An arginine on one of the target's strands lay at the heart of this site, its flat, positively charged tip offering both hydrogen bonds and a face to pack against. The target was a nitroreductase family deazaflavin-dependent oxidoreductase from an Acidimicrobiia bacterium, and the binder was a 115-residue nanobody.

Target sequence: MPFPRWLAKVNKRFTNRYLLELADQPPFAALHHRGRNSGEIYRIPLNAFPCDGGFVFALTYGSHSDWVQNVLAAGGAELEYDGQRLVLTDPHLVSRDQVQRCLPATTVVPLGLLRVREFLTMRRL

Starting nanobody: QVQLQESGGGLVQPGGSLRLSCAASGSISNIAFLGWYRQPPGKQREWVATINIDDHTNYADSVKGRFAISRDNAKNTVYLQMNDLKPEDTAVYYCNAWHLGVNSWGQGTQVTVSS

The predicted pose of the binder on its target:
């Protein structure tokens, strides 16, 4: 979903250390994935939700997106989460039903997350 | 950063086999993701195979059933067994190691499949 233009302008005016510190806290995270063609390491921002000793990720753009396919090919990824760098393995594509218990309550999630049907789980090493 | 050196490349006839080795300068037992890539003549580098720290393996569709990746932690060596080789497998093969932000590459070994 595109970011509203007026909100981008507001963010420029209020970008400060407080907002940057909030972006470093859970569920905000960064995933490092290895290109299945290039072999280069790419970094994307996303939300990571703890689940059963690992993490679950909402696939906003579906399972055929490049980062998801890269994670599946590599057999895992690395995650910056809560000030740590974690190795994640054992990626599985799952439905919302299988991970709903690990997701935030529907009353506090963005509407875009409510519409996501595909999820990825990974085990923390 | 671990240093990687490939060996075992060469000239082979279609249908033949080769085993590539990748010797590491240090321990590979805790490296999260090990793999092989290849670069065919005049083309972009492409992924071949991955073995992760749990010994789970993944392969590119073009090599499934013909290639096998493995590792020997005691020898700090990664292997690629290549069977039923085809002319399109001709490439420089690179070993790769990725762990905790460090992405290391070997210098490559040439594999040529030609009659």
């Amino acid at each position: 979903m595109p970011f509203p233009r007026w909100l981008a302008k507001v963010n420029k005016r209020f970008t400060n250390r407080y907002l940057l510190e909030l972006a470093d806290q859970p569920p905000f995270a960064a995933l490092h994935h290895r290109g299945r063609n290039s072999g280069e390491i790419y970094r994307i921002p996303l939300n990571a939700f703890p689940c059963d000793g690992g993490f679950v990720f909402a696939l906003t753009y579906g399972s055929h997106s490049d980062w998801v396919q890269n994670v599946l090919a590599a057999g895992g990824a690395e995650l910056e989460y809560d000030g740590q760098r974690l190795v994640l393995t054992d990626p599985h594509l799952v439905s919302r039903d299988q991970v709903q218990r690990c997701l935030p309550a529907t009353t506090v999630v963005p509407l875009g997350l409510l519409r996501v049907r595909e999820f990825l789980t990974m085990r923390r090493l | 950063q671990v240093q990687l050196q490939e060996s075992g490349g060469g000239l082979v006839q279609p249908g033949g086999s080769l085993r590539l080795s990748c010797a590491a300068s240090g321990s590979i037992s805790n490296i999260a993701f090990l793999g092989w890539y290849r670069q065919p003549p005049g083309k972009q580098r492409e992924w071949v195979a991955t073995i992760n720290i749990d010994d789970h393996t993944n392969y590119a569709d073009s090599v499934k059933g013909r290639f096998a990746i493995s590792r020997d932690n005691a020898k700090n060596t990664v292997y690629l067994q290549m069977n039923d080789l085809k002319p399109e497998d001709t490439a420089v093969y690179y070993c790769n190691a990725w762990h905790l932000g460090v992405n290391s590459w070997g210098q490559g070994t040439q594999v040529t499949v030609s009659s």

Numbering ran sequentially along each chain rather than by an antibody scheme. All structures and outcomes were computed predictions, and none was confirmed by experiment.

That arginine, Arg34, began with hydrogen bonds to the binder's Tyr37, Thr50 and Asn96, and with binder Trp98 lying against it. Around it, CDR1 and CDR2 met the target's Leu72 to Ala77 stretch, CDR3 reached target Glu78, and the framework followed the target loop around Arg36.

## Step 1: W98V

The CDR3 replacement W98V brought a large predicted loss against the starting design. Tryptophan had spread across the target's His32, His33, Arg34, Ile41, Ala77 and Glu78, whereas valine reached only Ile41. A small branched side chain apparently could not cover the same surface, and the starting design remained the running best.

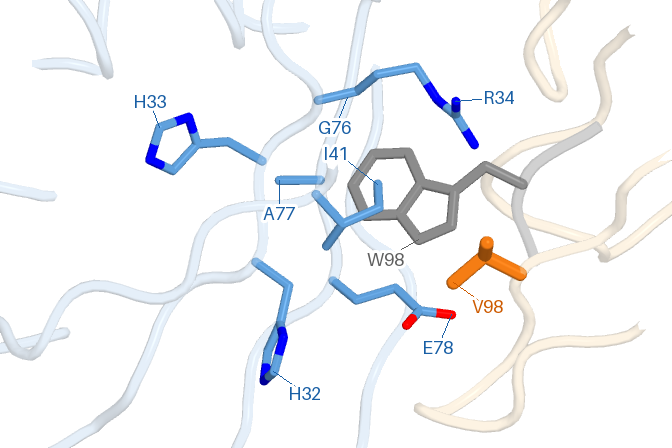
W98V, with the old side chain in gray, the new in orange, and target residues including His32, Arg34 and Ile41 in blue. Only one of the repeated predictions is pictured each time, with dashes for its possible hydrogen bonds; some don't hold up in repeat predictions, and the text doesn't count them.

## Step 2: N96Y and W98R

With N96Y and W98R together, predicted affinity fell steeply. Binder Tyr96 still hydrogen-bonded to target Arg34. Binder Arg98 formed a salt bridge with target Glu78 but put its positive charge close to Arg34, and the nanobody shifted. Repulsion and lost ring packing were plausible causes, though neither replacement was tested alone.

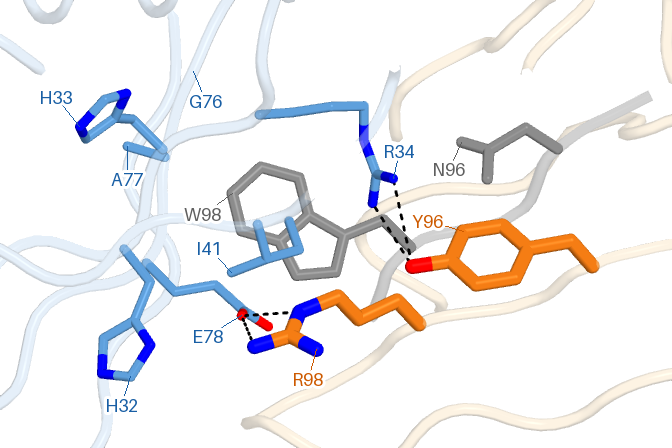
N96Y and W98R beside target His32, Arg34, Ile41 and Glu78.

## Step 3: N103F

N103F, in CDR3, made the modelled interaction much weaker. Asparagine had touched target Ile41 and hydrogen-bonded to the backbone of target Gly39. Phenylalanine, with no polar side-chain group, kept only the Ile41 contact. The nanobody also moved, suggesting that the ring was hard to accommodate.

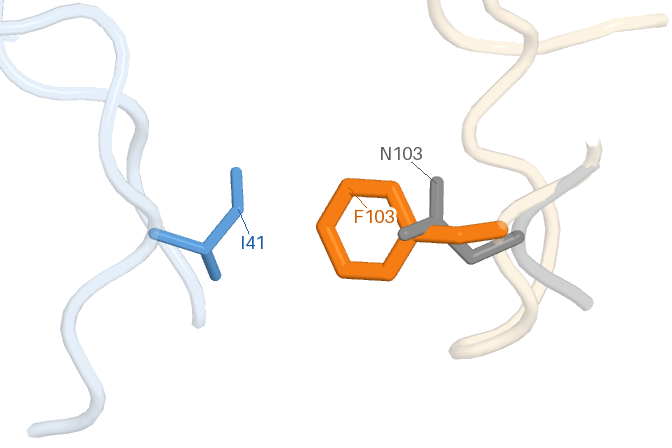
N103F near target Ile41, with the old binder laid onto the new pose.

## Step 4: G101Y

G101Y was predicted to be harmful. The backbone of this CDR3 glycine had hydrogen-bonded to target Glu78; tyrosine lost that bond and leaned on target Arg85 instead. Glycine permits backbone shapes that other residues resist, and the loop may have needed that freedom.

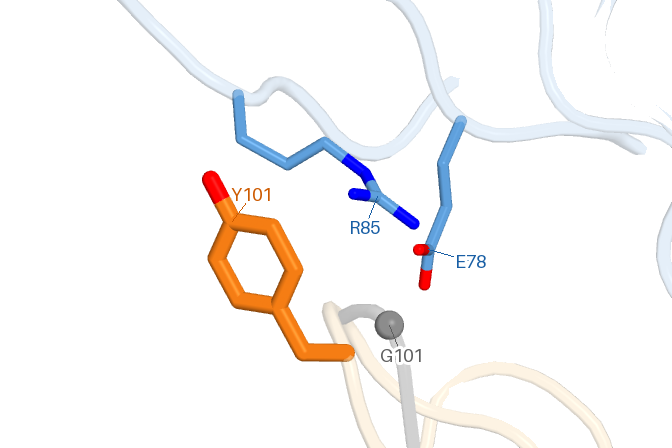
G101Y with target Glu78 and Arg85.

## Step 5: D54L

Predicted affinity rose with the CDR2 replacement D54L, which entered the running best. Aspartate had made a hydrogen bond to target Thr89 and a salt bridge to target Arg123, while leucine merely grazed the target's Thr89 and Leu125. The contacts did not explain the gain. Possibly the carboxylate paid more to shed its water than its bonds returned.

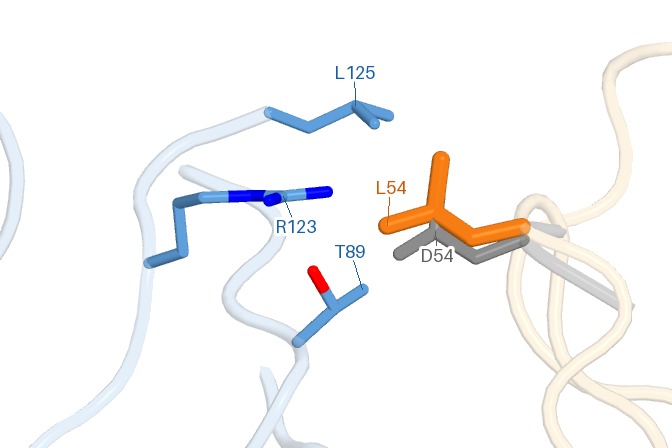
D54L among target Thr89, Arg123 and Leu125.

## Step 6: W98L

Made on the design carrying Leu54, W98L sharply decreased predicted affinity. No reliable binding arrangement emerged, so the new contacts were unknown. Leucine is hydrophobic but lacks the broad, flat ring that had covered target Arg34 and its neighbours, which suggested that greasiness alone was insufficient.

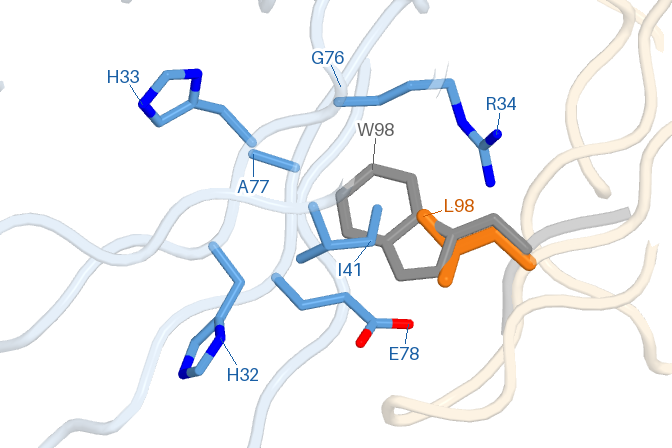
W98L at the target surface around His32, Arg34 and Glu78.

## Step 7: T50N and N103R

Pairing T50N with N103R gave a predicted loss. Binder Thr50, in CDR2, had hydrogen-bonded to the target's Arg34 and Ala73 backbone; asparagine only rested against Arg34. Binder Arg103 lost the bond to target Gly39 and scarcely reached Ile41. The pose changed too, and the cost could not be divided between the replacements.

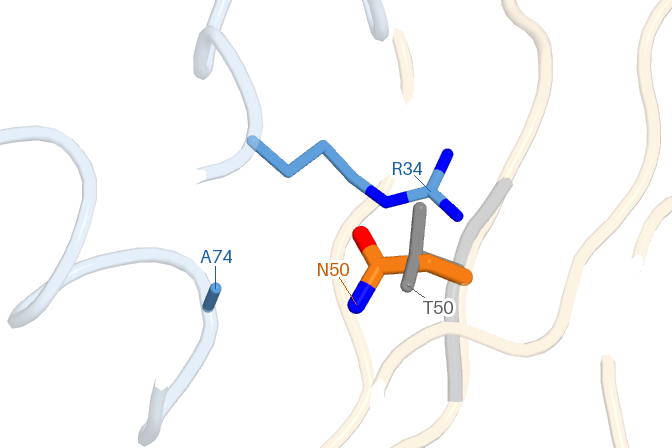
T50N near target Arg34 and Ala74, with the old binder laid onto the new pose.

## Step 8: T50F and W98N

The modelled interaction got far weaker with T50F and W98N, and the nanobody could not be placed with confidence. One replacement removed the threonine hydroxyl beside target Arg34, and the other removed the ring that had lain against it. Either or both could have been responsible.

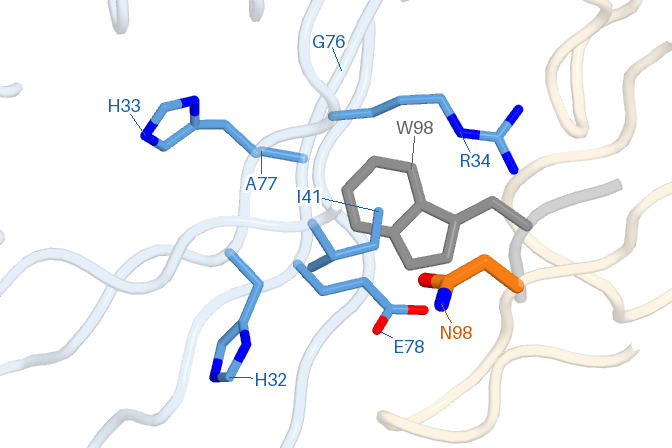
W98N with target His32, Arg34, Ile41 and Glu78.

## Step 9: G101K

G101K lowered predicted affinity. Although lysine might have paired with target Glu78, it only brushed that residue and Arg85, and glycine's backbone hydrogen bond disappeared. Binder Thr50 also lost its bond to target Arg34. As with tyrosine, adding a side chain seemed to disturb the loop's fit.

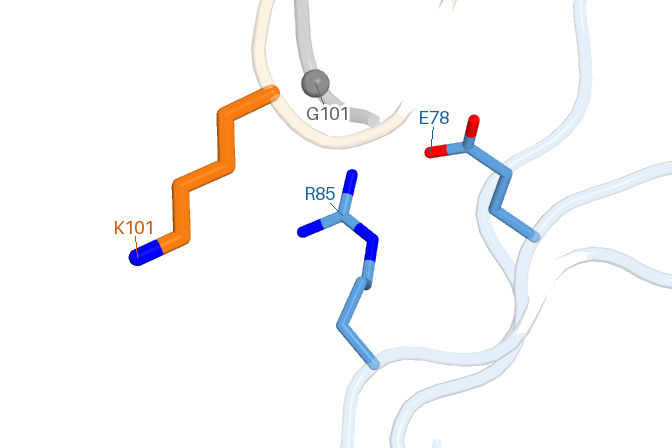
G101K beside target Glu78 and Arg85.

## Step 10: F33H and N103L

Together, F33H and N103L were predicted to be very harmful. In CDR1, Phe33 had covered the target's Gly75, Gly76, Ala77 and Val87, of which histidine retained Gly76 and Ala77. Binder Leu103 stayed against target Ile41 but lost the bond to Gly39. With contacts lost at both positions, this step could not single out a cause.

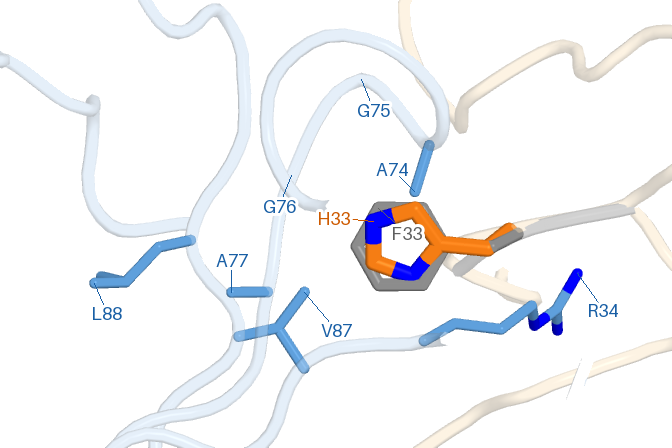
F33H near target Gly75, Gly76, Ala77 and Val87.

## Step 11: T50I and N103R

A large predicted loss followed T50I with N103R, and no dependable pose was found. Isoleucine is branched like threonine but has no hydroxyl to offer target Arg34. Step 7 had also carried N103R at a smaller cost, hinting that isoleucine suited binder position 50 less than asparagine did in that setting.

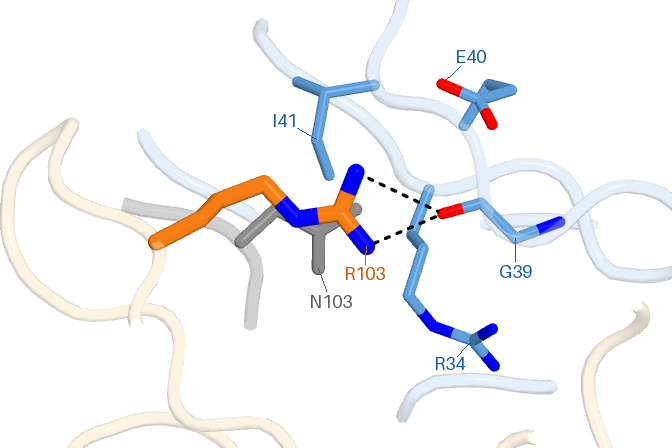
N103R with target Arg34, Gly39, Glu40 and Ile41.

## Step 12: F33Y

Predicted affinity fell a long way with F33Y. Yet tyrosine preserved phenylalanine's packing and added hydrogen bonds to the target backbone at Ala77 and Leu88, so the contacts left the result unexplained. Burying a polar group here may have cost more than the new bonds repaid.

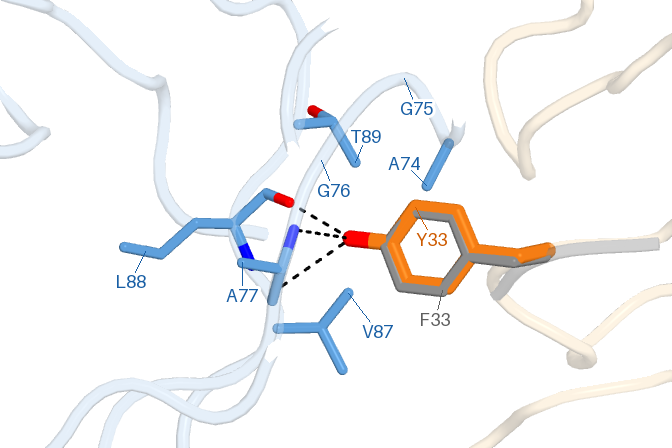
F33Y beside target Gly76, Ala77, Val87 and Leu88.

## Step 13: N103Y

N103Y left the modelled interaction much weaker. Like asparagine, tyrosine touched target Ile41 and bonded to the Gly39 backbone, although binder Thr50 lost its bond to target Ala73. Keeping the Gly39 bond was therefore not enough, and the added bulk may have strained the surrounding fit.

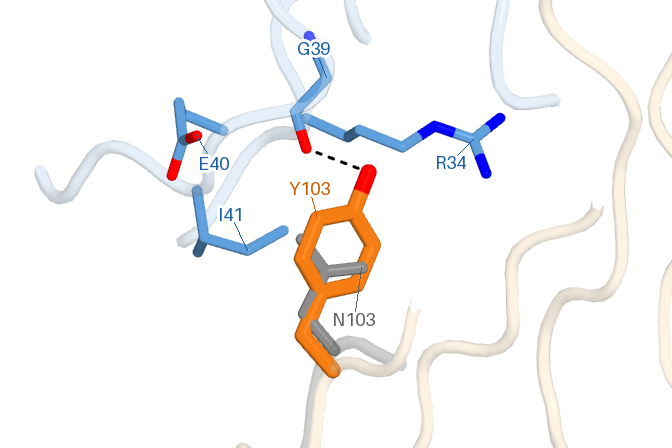
N103Y among target Arg34, Gly39, Glu40 and Ile41.

## Step 14: F33H

On its own, F33H produced a large predicted loss. Histidine touched only Gly76 of the target patch that phenylalanine had covered. Binder Tyr37, Thr50 and Asn52 lost hydrogen bonds, while new ones formed to target Thr89 and Asp90. Taken with tyrosine, this suggested that polarity was unwelcome at binder position 33.

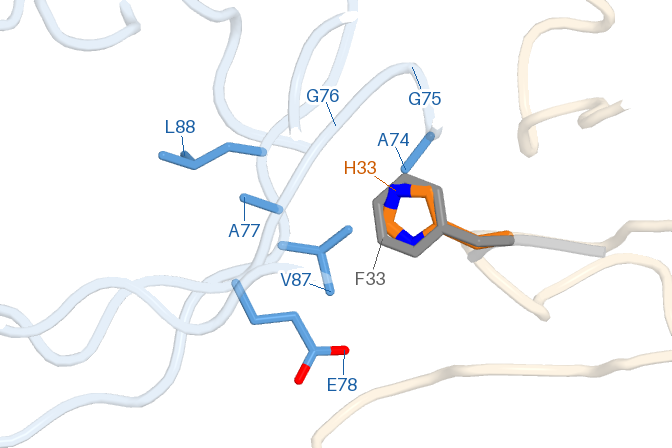
F33H with the target's Ala74 to Glu78 stretch and Val87.

## Step 15: F33I and L100Y

Predicted affinity increased with F33I and L100Y, and both joined Leu54 in the running best. Binder Ile33 sat against target Ala74 and Gly76, a smaller patch than phenylalanine's. In CDR3, Tyr100 kept leucine's backbone bond to target Glu78 and its contact with Val87, and added packing against Arg85. Binder Asn52 and Leu54 also engaged target Thr89 more closely. Aromatic rings often lie well against arginine, but neither replacement could be credited separately.

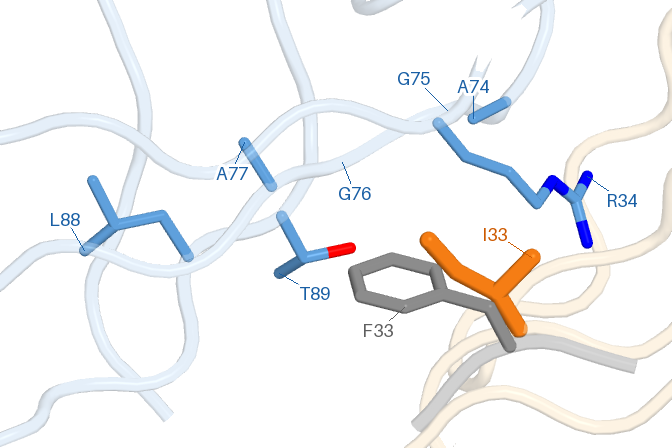
F33I beside target Ala74, Gly75, Gly76 and Ala77.

## Step 16: L54E

Against this new running best, L54E was predicted to be strongly harmful. Leucine's packing with target Thr89 and Asp90 gave way to a salt bridge with Arg123, and binder Asn52 lost its bond to target Gly75. Both acidic residues had now trailed leucine despite that salt bridge, perhaps because of the cost of shedding water or the nearby charge of Asp90.

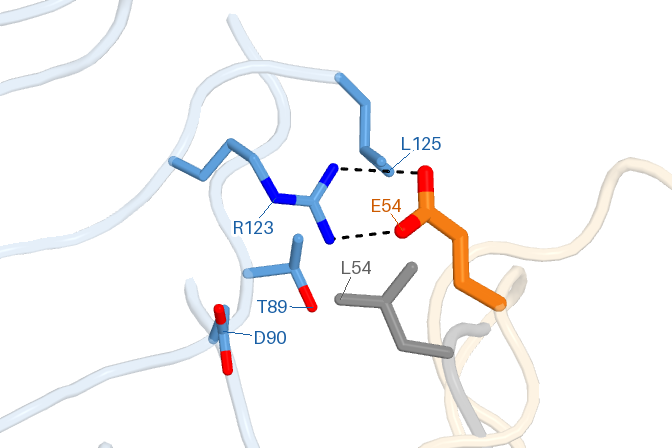
L54E among target Thr89, Asp90, Arg123 and Leu125.

## Step 17: L54E and N96R

Combining L54E with N96R greatly decreased predicted affinity, and the resulting pose was too uncertain to interpret. L54E had already been costly alone. Binder Arg96 would have put a positive charge where asparagine had bonded to target Arg34, but its own share remained unknown.

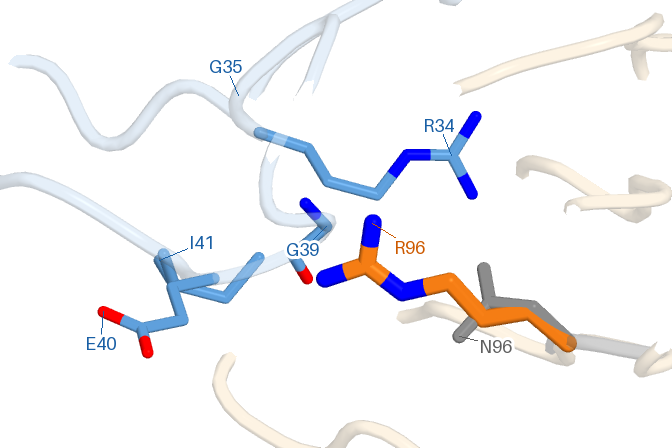
N96R near target Arg34, Gly39 and Ile41, with the variant laid onto the earlier design's pose.

## Step 18: I33L

I33L made the modelled interaction far weaker. Leucine met the same target residues, Ala74 and Gly76, while binder Leu54 and Asn58 lost their packing with target Asp90 and Ala73, respectively. These small changes hardly accounted for so large an effect. Since the two side chains differ only in branching, exact shape probably mattered.

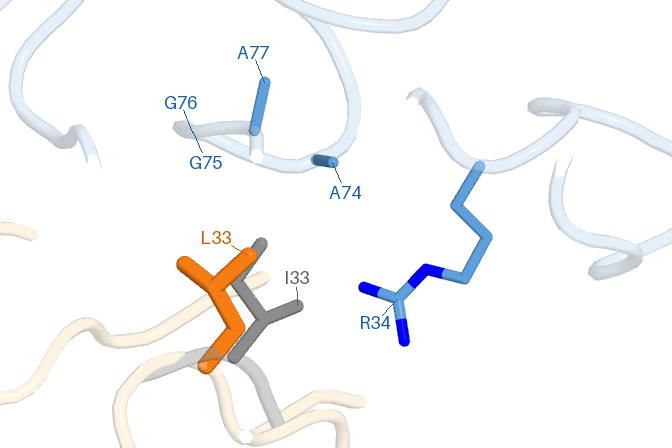
I33L with target Arg34, Ala74 and Gly76.

## Step 19: N103I

With N103I, predicted affinity fell sharply. Isoleucine lay against target Arg34 and Ile41 but gave up the hydrogen bond to Gly39, and binder Tyr100 lost contact with target Arg85. Extra nonpolar packing seemed a poor substitute for a compact amide.

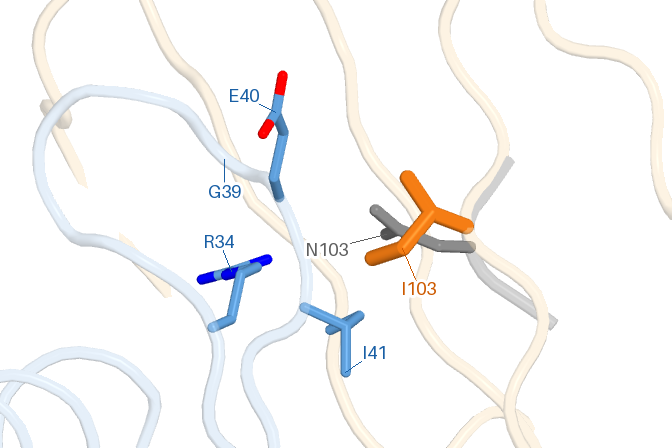
N103I beside target Arg34, Gly39, Glu40 and Ile41.

## What the predictions favored

The best design overall came from step 15. It carried F33I, D54L and L100Y, had a higher predicted affinity than the start, and formed a confidently modelled interface.

Final nanobody: QVQLQESGGGLVQPGGSLRLSCAASGSISNIAILGWYRQPPGKQREWVATINILDHTNYADSVKGRFAISRDNAKNTVYLQMNDLKPEDTAVYYCNAWHYGVNSWGQGTQVTVSS

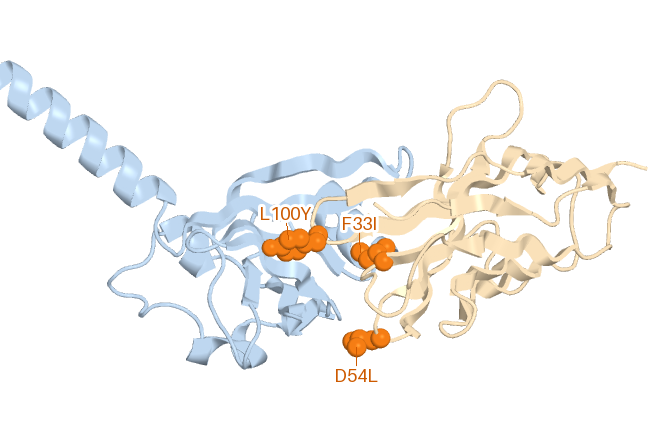
The whole final complex, with the target in pale blue, the binder in pale orange and the side chains that differ from the start as orange spheres.

The predictions favored a binder that surrounded target Arg34 with neutral hydrogen-bonding partners, namely Tyr37, Thr50 and Asn96, and covered it with the broad ring of Trp98. Support was firmest for the tryptophan, since positions 50 and 96 changed only in pairs and the framework contacts, including Tyr37 and Trp47, were never varied. CDR3 also did best with glycine at 101, whose backbone reached target Glu78, and with a small polar asparagine at 103 beside target Gly39 and Ile41.

Elsewhere on the binder, the predictions preferred leucine to an acidic residue at 54. Position 33 called for a nonpolar side chain of particular shape: phenylalanine served, and isoleucine paired with tyrosine at 100 did better.

The choices predicted to be harmful were smaller or charged residues at 98, side chains at 101, bulkier residues at 103, negative charge at 54, and histidine, tyrosine or leucine at 33. On this surface, an added hydrogen bond or salt bridge was no guarantee of a predicted gain.